Target, a STAS domain-containing protein from Oscillospiraceae: MINVELDSKKKAVKVTASGMLKADEVNSYLNELQEIVKKIDPSQYALIIDAREQKAIAPDALPCLEKALKLYTEIPFAKRFSVVLESAVAMQQVKRVGKDEVDQFIMVTSVEEVYKNL

Starting design, a helical minibinder of 65 residues: MKEKAIRYYNRLKFVKILYERMGIDTSEIEAVMAKIKRLLETNASEAEYQKVFEESDRLFEKADQ

The two are predicted to dock like this:
Amino acid sequence: MINVELDSKKKAVKVTASGMLKADEVNSYLNELQEIVKKIDPSQYALIIDAREQKAIAPDALPCLEKALKLYTEIPFAKRFSVVLESAVAMQQVKRVGKDEVDQFIMVTSVEEVYKNL
Amino acid sequence: MKEKAIRYYNRLKFVKILYERMGIDTSEIEAVMAKIKRLLETNASEAEYQKVFEESDRLFEKADQ
């Protein structure tokens, strides 16, 4: 399950991912994210990726994750936060497919930590 | 240099969290993270940044084993 929320008060776009991600879920939410970005100036917004409940990523979904990571860094958000995955296996997968993107995210372990740093 | 230092700090923090979840000692990573934070809070020289980037690169290489 992936949800995208716009919080215009806090100037944040929040993506929440849980469970095992499938390619069609990733593609669908990327379209939703792009529609939300059309409604805002992304340079005034923070991106928050909350993947704490996400499990290991199926091998056939890895190309979609790679595509998502590139999109996150191509959209000129003011800041990018990652509420880091709890699975070490999933973190290794992200490290491999997102080696050029990961260092563009501020790493936190809770959503509360994000809002303290806005 | 500051933009690169921020990216290095972010990557070090990713490795730190990964190591914590694997039960691996994080003290070396934390020491280098603290050095980068200090440099960002001051008017650090290019040489000071380059030294800490070299320390970070060794830790990244170690983490890739």
């Amino acid at each position: 399950m992936i949800n995208v929320e716009l919080d215009s008060k806090k100037k944040a776009v929040k993506v929440t991912a849980s469970g095992m991600l499938k390619a069609d879920e990733v593609n669908s939410y990327l379209n939703e994210l792009q529609e939300i970005v059309k409604k805002i100036d992304p340079s005034q917004y923070a991106l928050i990726i909350d993947a704490r409940e996400q499990k290991a990523i199926a091998p056939d979904a890895l190309p979609c994750l790679e595509k998502a990571l590139k999109l996150y860094t191509e959209i000129p958000f003011a800041k990018r936060f990652s509420v880091v995955l709890e699975s070490a296996v999933a973190m290794q997968q992200v490290k491999r497919v997102g080696k050029d993107e990961v260092d563009q995210f501020i790493m936190v372990t809770s959503v509360e930590e994000v809002y303290k740093n806005l | 240099m500051k933009e690169k230092a921020i990216r290095y700090y972010n990557r070090l923090k990713f490795v730190k969290i990964l190591y914590e979840r694997m039960g691996i000692d994080t003290s070396e990573i934390e020491a280098v993270m603290a050095k980068i934070k200090r440099l960002l809070e001051t008017n650090a020289s290019e040489a000071e940044y380059q030294k800490v980037f070299e320390e970070s690169d060794r830790l990244f290489e170690k983490a890739d084993q």

The site spans a target helix carrying A88, M91, Q92 and K95, the loop from V84 to E86, and a stretch running from V102 into a strand at M107. The binder lays its first helix across this surface, while D64 reaches in from its third. Every residue numbered above 65 here belongs to the target.

All structures and outcomes are computed, and none has been confirmed by experiment. Each variant is built on the best design so far, called the template.

## Variant 1

In the binder, R7 rests against target D103 and Q104, N10 hydrogen-bonds to the backbone of D103 and F105, and R11 grazes D103. What do R7Y, N10R and R11K do to the interaction?

They are predicted to loosen it greatly. No reliable pose emerges, so the loss of N10's hydrogen bonds is only a possible cause.

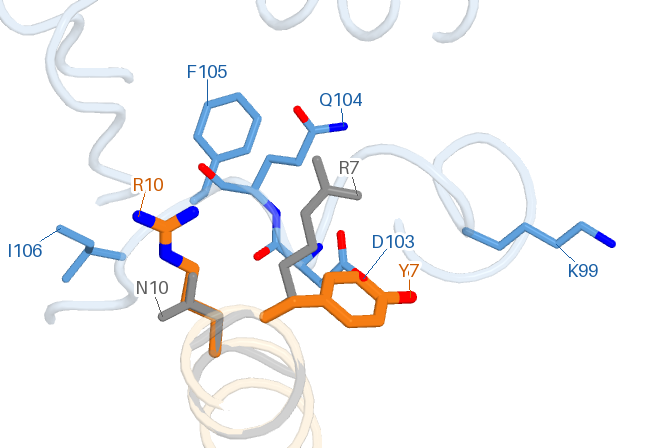
N10R and R7Y overlaid on the template's pose near target D103, Q104 and F105, with old side chains gray, new ones orange and target residues blue. Here and below, any dashes link polar atoms that lie close in one sampled model; the text follows the consensus of the predictions, so the two can differ.

## Variant 2

Binder R21 hydrogen-bonds to the backbone of target L85, and D64 forms a salt bridge with K95. Is the R21E, D64I variant predicted to bind more strongly?

No, it is expected to bind far more weakly, and its placement is uncertain. Both changes could hurt: glutamate cannot donate arginine's hydrogen bond, and isoleucine has no charge to offer lysine.

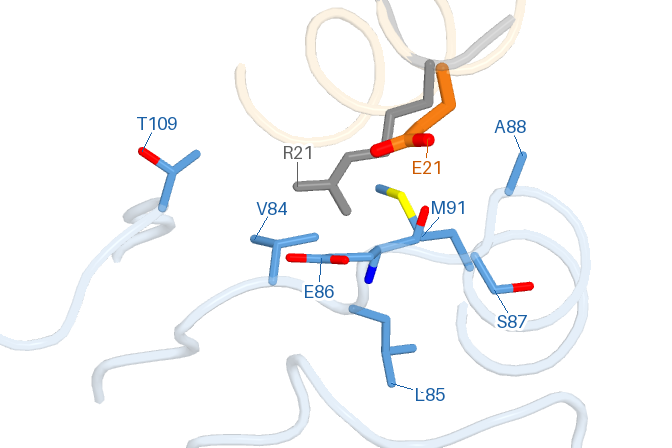
R21E overlaid on the template's pose beside target L85, E86 and M91.

## Variant 3

Binder K13 bonds to the backbone of target M107 and pairs with E113, while K4 and V15 make no lasting contact. How does binding fare with K4R, K13S and V15E?

Predicted binding improves, and this becomes the template. E15 forms a salt bridge with target K95, S13 only brushes M107, and R4 stays free. Binder R21 also gains contact with A88. The new charge pair plausibly outweighs K13's lost contacts and the new closeness of positive R11 to K95, though no substitution is tested alone.

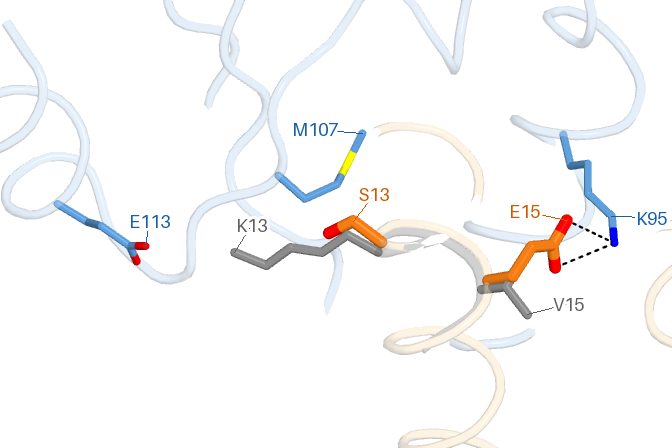
K13S and V15E with target K95, M107 and E113.

## Variant 4

Binder R7 now pairs with target D103, N10 bonds to that residue's backbone, and I17 nestles against V84, M91 and M107. What effect do R7Y, N10T and I17V have?

The modelled interaction loosens sharply, leaving no dependable pose. Tyrosine gives up the salt bridge, and threonine may be too short to reach the target's backbone.

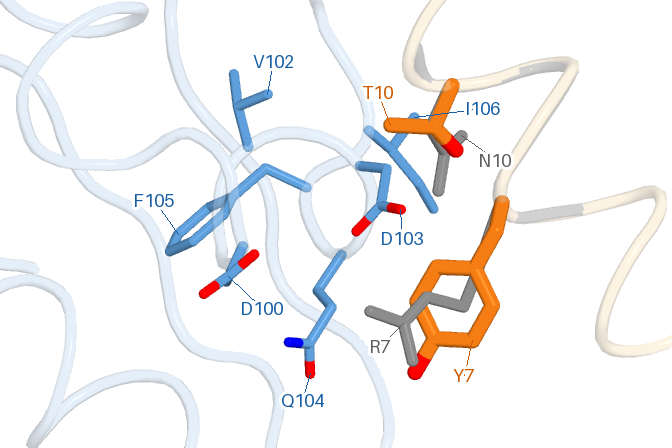
N10T and R7Y superposed on the template's pose near target D100, D103 and F105.

## Variant 5

Binder N10 fits against target D103, F105 and I106, and E15 pairs with K95. Should N10R with E15N bind more strongly?

No, predicted binding is much weaker. R10 touches only D103, without the backbone hydrogen bond, and N15 hardly reaches K95. Losing two polar anchors probably explains the drop.

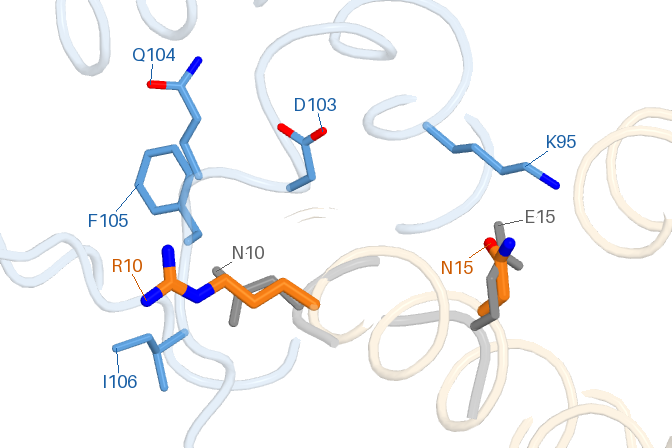
N10R and E15N with target K95, D103, F105 and I106.

## Variant 6

Binder F14 sits among target M91, V94, K95, V102 and M107. L18 covers A88, M91 and Q92, and R21 bonds to the backbone of L85 and E86. What follows from F14Y, L18N and R21V?

Computed binding is severely impaired, with no trustworthy pose. Added polar groups may suit this greasy patch poorly, and valine's side chain cannot hydrogen-bond to the loop.

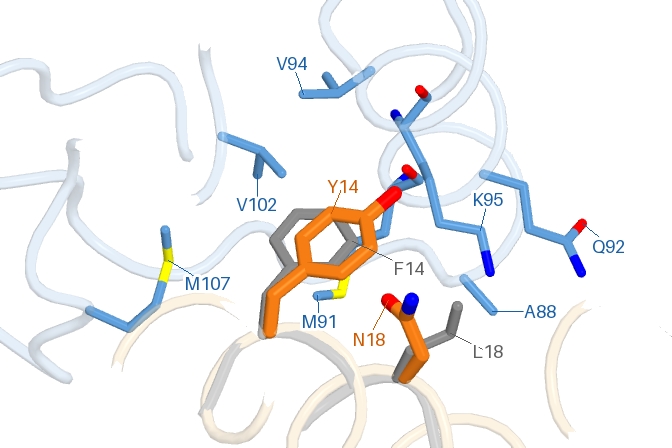
F14Y and L18N overlaid on the template's pose against target A88, M91, V102 and M107.

## Variant 7

Binder N10 bonds to the target's backbone, and F14 occupies the hydrophobic patch beside it. What do N10D and F14L do to the interaction?

They loosen it greatly in the prediction, and the pose is unresolved. Aspartate lacks asparagine's hydrogen-bond donor and may repel target D103, while leucine probably fills less of the patch.

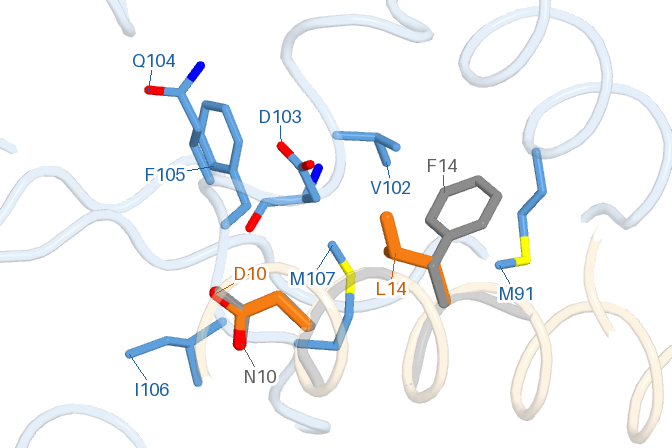
N10D and F14L superposed on the template's pose near target M91, D103 and M107.

## Variant 8

Binder R7 engages target D100, D103 and Q104, and F14 lies between M91 and M107. Is R7A with F14N expected to bind more strongly?

No, it is predicted to bind far more weakly. The pose shifts, A7 loses touch with the target, and N14 hydrogen-bonds to the backbone of F105 and M107. Binder R11 now pairs with D103, but these polar gains apparently cannot replace the aromatic packing and R7's contacts.

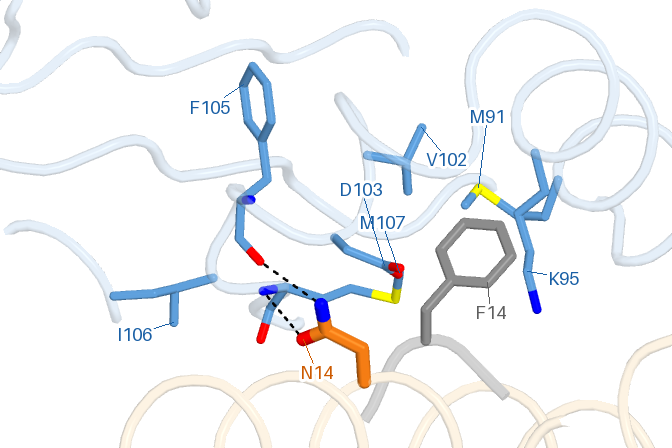
F14N with target M91, F105 and M107.

## Variant 9

Binder R7 and E15 form salt bridges with target D103 and K95, while Y49 has no stable target contact. How does binding respond to R7I, E15N and Y49L?

Predicted binding is badly impaired, and the binder finds no clear placement. Removing both salt bridges is a likely cause, although Y49L could also disturb the fold.

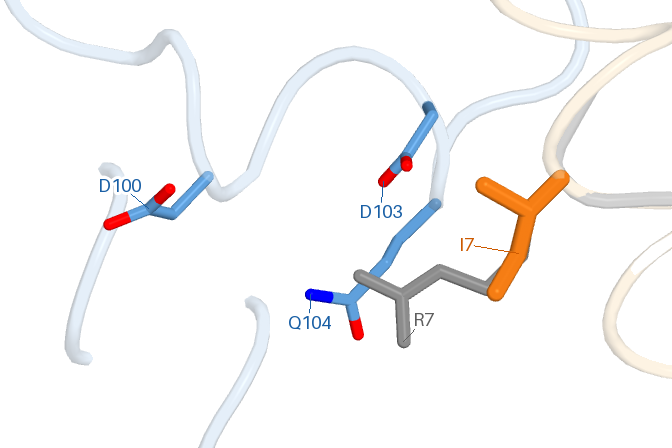
R7I overlaid on the template's pose near target D100, D103 and Q104.

## Variant 10

Binder E15 pairs with target K95, which A63 only skims. What do E15F and A63V do?

They loosen the modelled interaction considerably. F15 lies against K95 and V63's backbone hydrogen-bonds to it, but the salt bridges from both E15 and D64 disappear. Binder R11 gains bonds to K99 and D103, which seem not to make up for K95 losing its acidic partners.

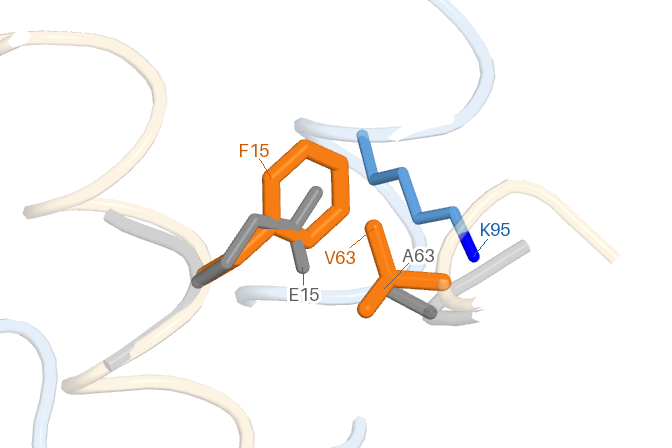
E15F and A63V around target K95.

## Variant 11

Binder I17 touches target V84, M91 and M107, while K51 makes no lasting contact. Is the I17H, K51A variant predicted to bind more strongly?

Yes, it is, and both substitutions enter the template. H17 touches only V84, A51 stays off the target, and binder R21 stops leaning on E86. These contacts do not explain the gain.

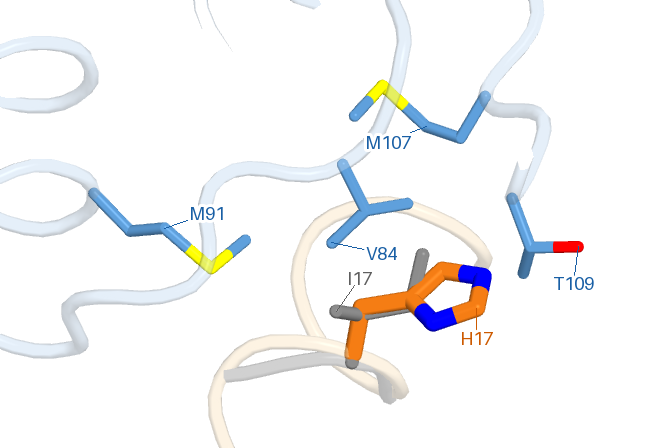
I17H with target V84, M91, M107 and T109.

## Variant 12

Neither E20 nor E30 of the binder consistently touches the target. What is the outcome of E20Q and E30Q?

Predicted binding is essentially unchanged, and the template stays. Binder R21 regains contact with E86, but both glutamines remain unengaged, which probably explains why these charges matter little.

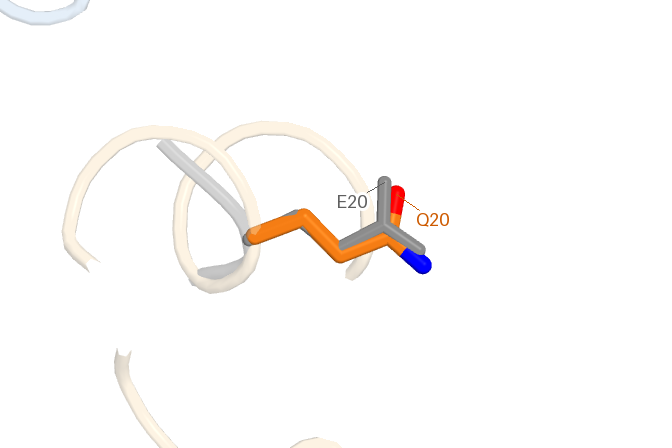
E20Q, with no target residue near enough to draw.

## Variant 13

Binder N10 bonds to the backbone of target D103, and S13 now rests on M107. What do N10W and S13F do to the interaction?

They are predicted to loosen it greatly. W10 lies against I106 and M107, and F13 against V84 and M107. The added hydrophobic contact seems a poor trade for asparagine's fit and hydrogen bond.

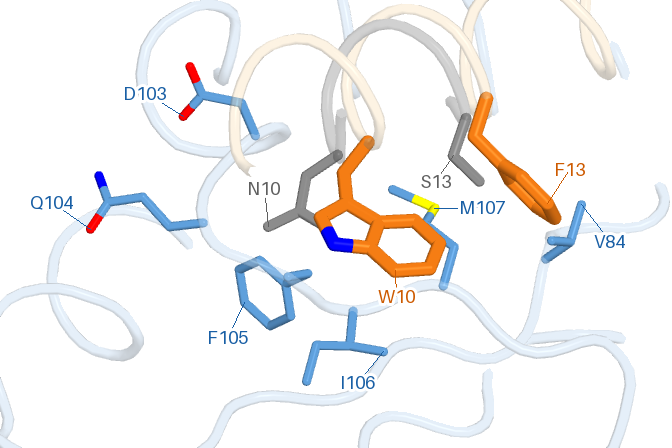
N10W and S13F with target V84, D103, I106 and M107.

## Variant 14

Binder E20, L39 and E41 have no regular target partners. Should E20Q, L39Y and E41D strengthen binding?

No, computed binding is comparable, so the template is kept. The new side chains also make no lasting target contact, which fits the lack of effect.

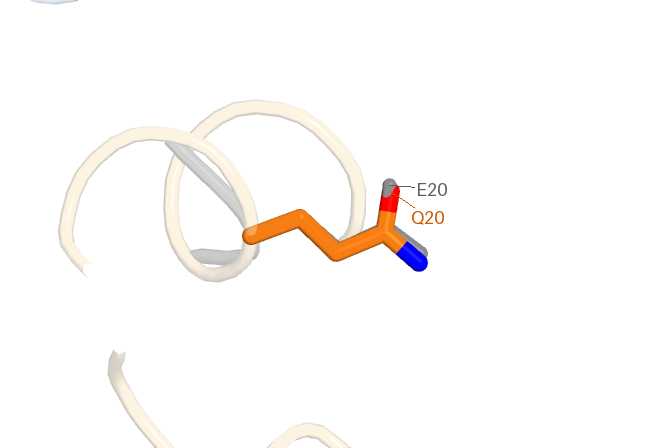
E20Q, with no target residue within drawing range.

## Variant 15

Binder R7 pairs with target D103, F14 fills the hydrophobic patch, and E15 pairs with K95. How does binding fare with R7F, F14H and E15R?

It is predicted to be severely impaired, with no credible pose. Plausibly, F7 forfeits a salt bridge, H14 is too polar, and R15 repels K95.

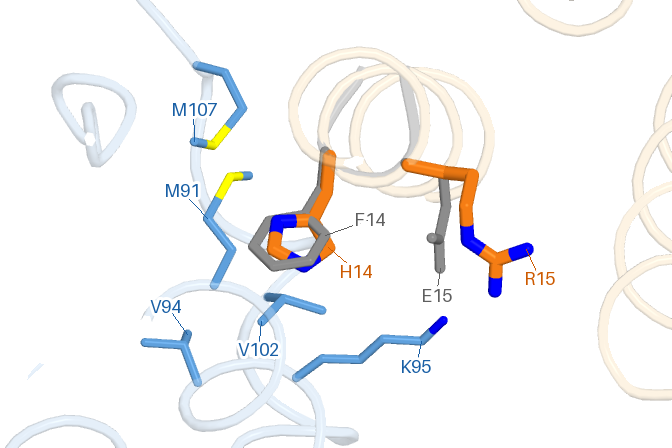
F14H and E15R overlaid on the template's pose near target M91, K95 and M107.

## Variant 16

Binder N10 bonds to target D103's backbone and touches F105 and I106, while S13 meets M107. What effect do N10R and S13Q have?

The computed interaction becomes much looser. Q13 still meets M107, and R10 touches D103 and I106, but the hydrogen bond and the F105 contact are gone. Position 10 is therefore the likelier cause.

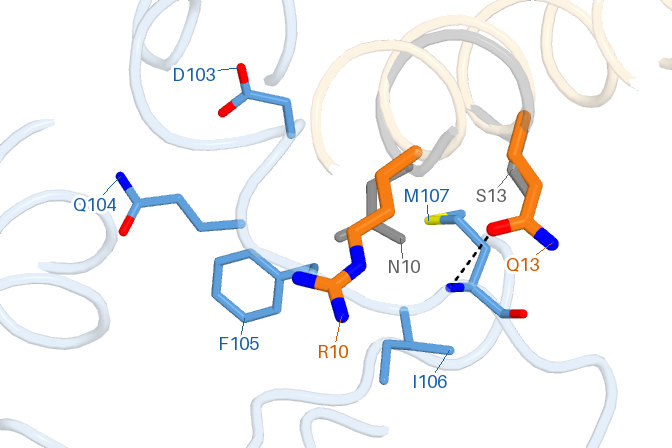
N10R and S13Q with target D103, F105, I106 and M107.

## Variant 17

Binder N10 and R21 hydrogen-bond to the target's backbone at D103 and L85, respectively. Is N10K with R21H predicted to bind more strongly?

No, predicted binding is far weaker, and the pose is uncertain. Both replacements can donate hydrogen bonds, but their different reach may prevent them from doing so here.

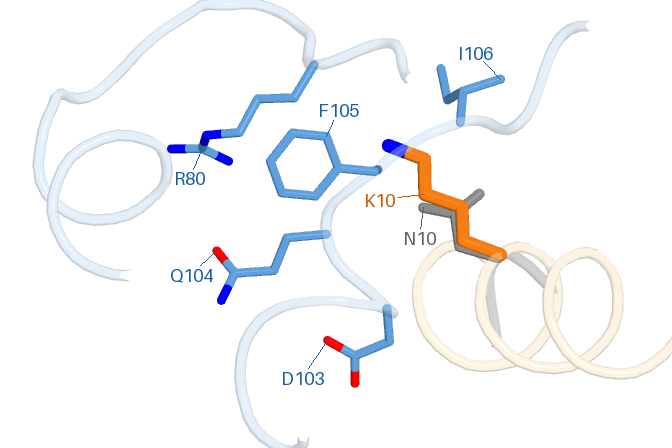
N10K superposed on the template's pose near target D103, F105 and I106.

## What the target wants

The best design is variant 11, which carries K4R, K13S, V15E, I17H and K51A and is predicted, with a confident interface, to bind far better than the start: MKERAIRYYNRLSFEKHLYERMGIDTSEIEAVMAKIKRLLETNASEAEYQAVFEESDRLFEKADQ

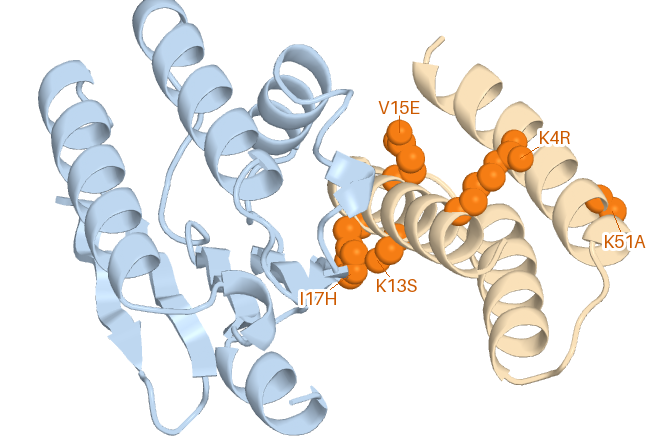
The final complex, with the target pale blue, the binder pale orange and side chains that differ from the start as orange spheres.

The predictions favor a helix with a hydrophobic center and polar anchors around it, although substitutions always came in groups, so each position's role is inferred. Binder F14 and L18 supply an aromatic ring and an aliphatic side chain for the patch around target M91. On either side, the compact amide of N10 and the long arginine at 21 hydrogen-bond to the target's backbone. Complementary charges complete the interface, with R7 facing target D103, and E15 and D64 both facing K95. A small serine at 13 and a histidine at 17 suit the edge by target M107 and V84.

The predictions argue against replacing N10, putting smaller or more polar residues at 14, removing the arginines at 7 and 21, or taking acidic partners away from target K95. The changes tried at binder positions 20, 30, 39 and 41, which do not engage the target, make little difference to predicted binding.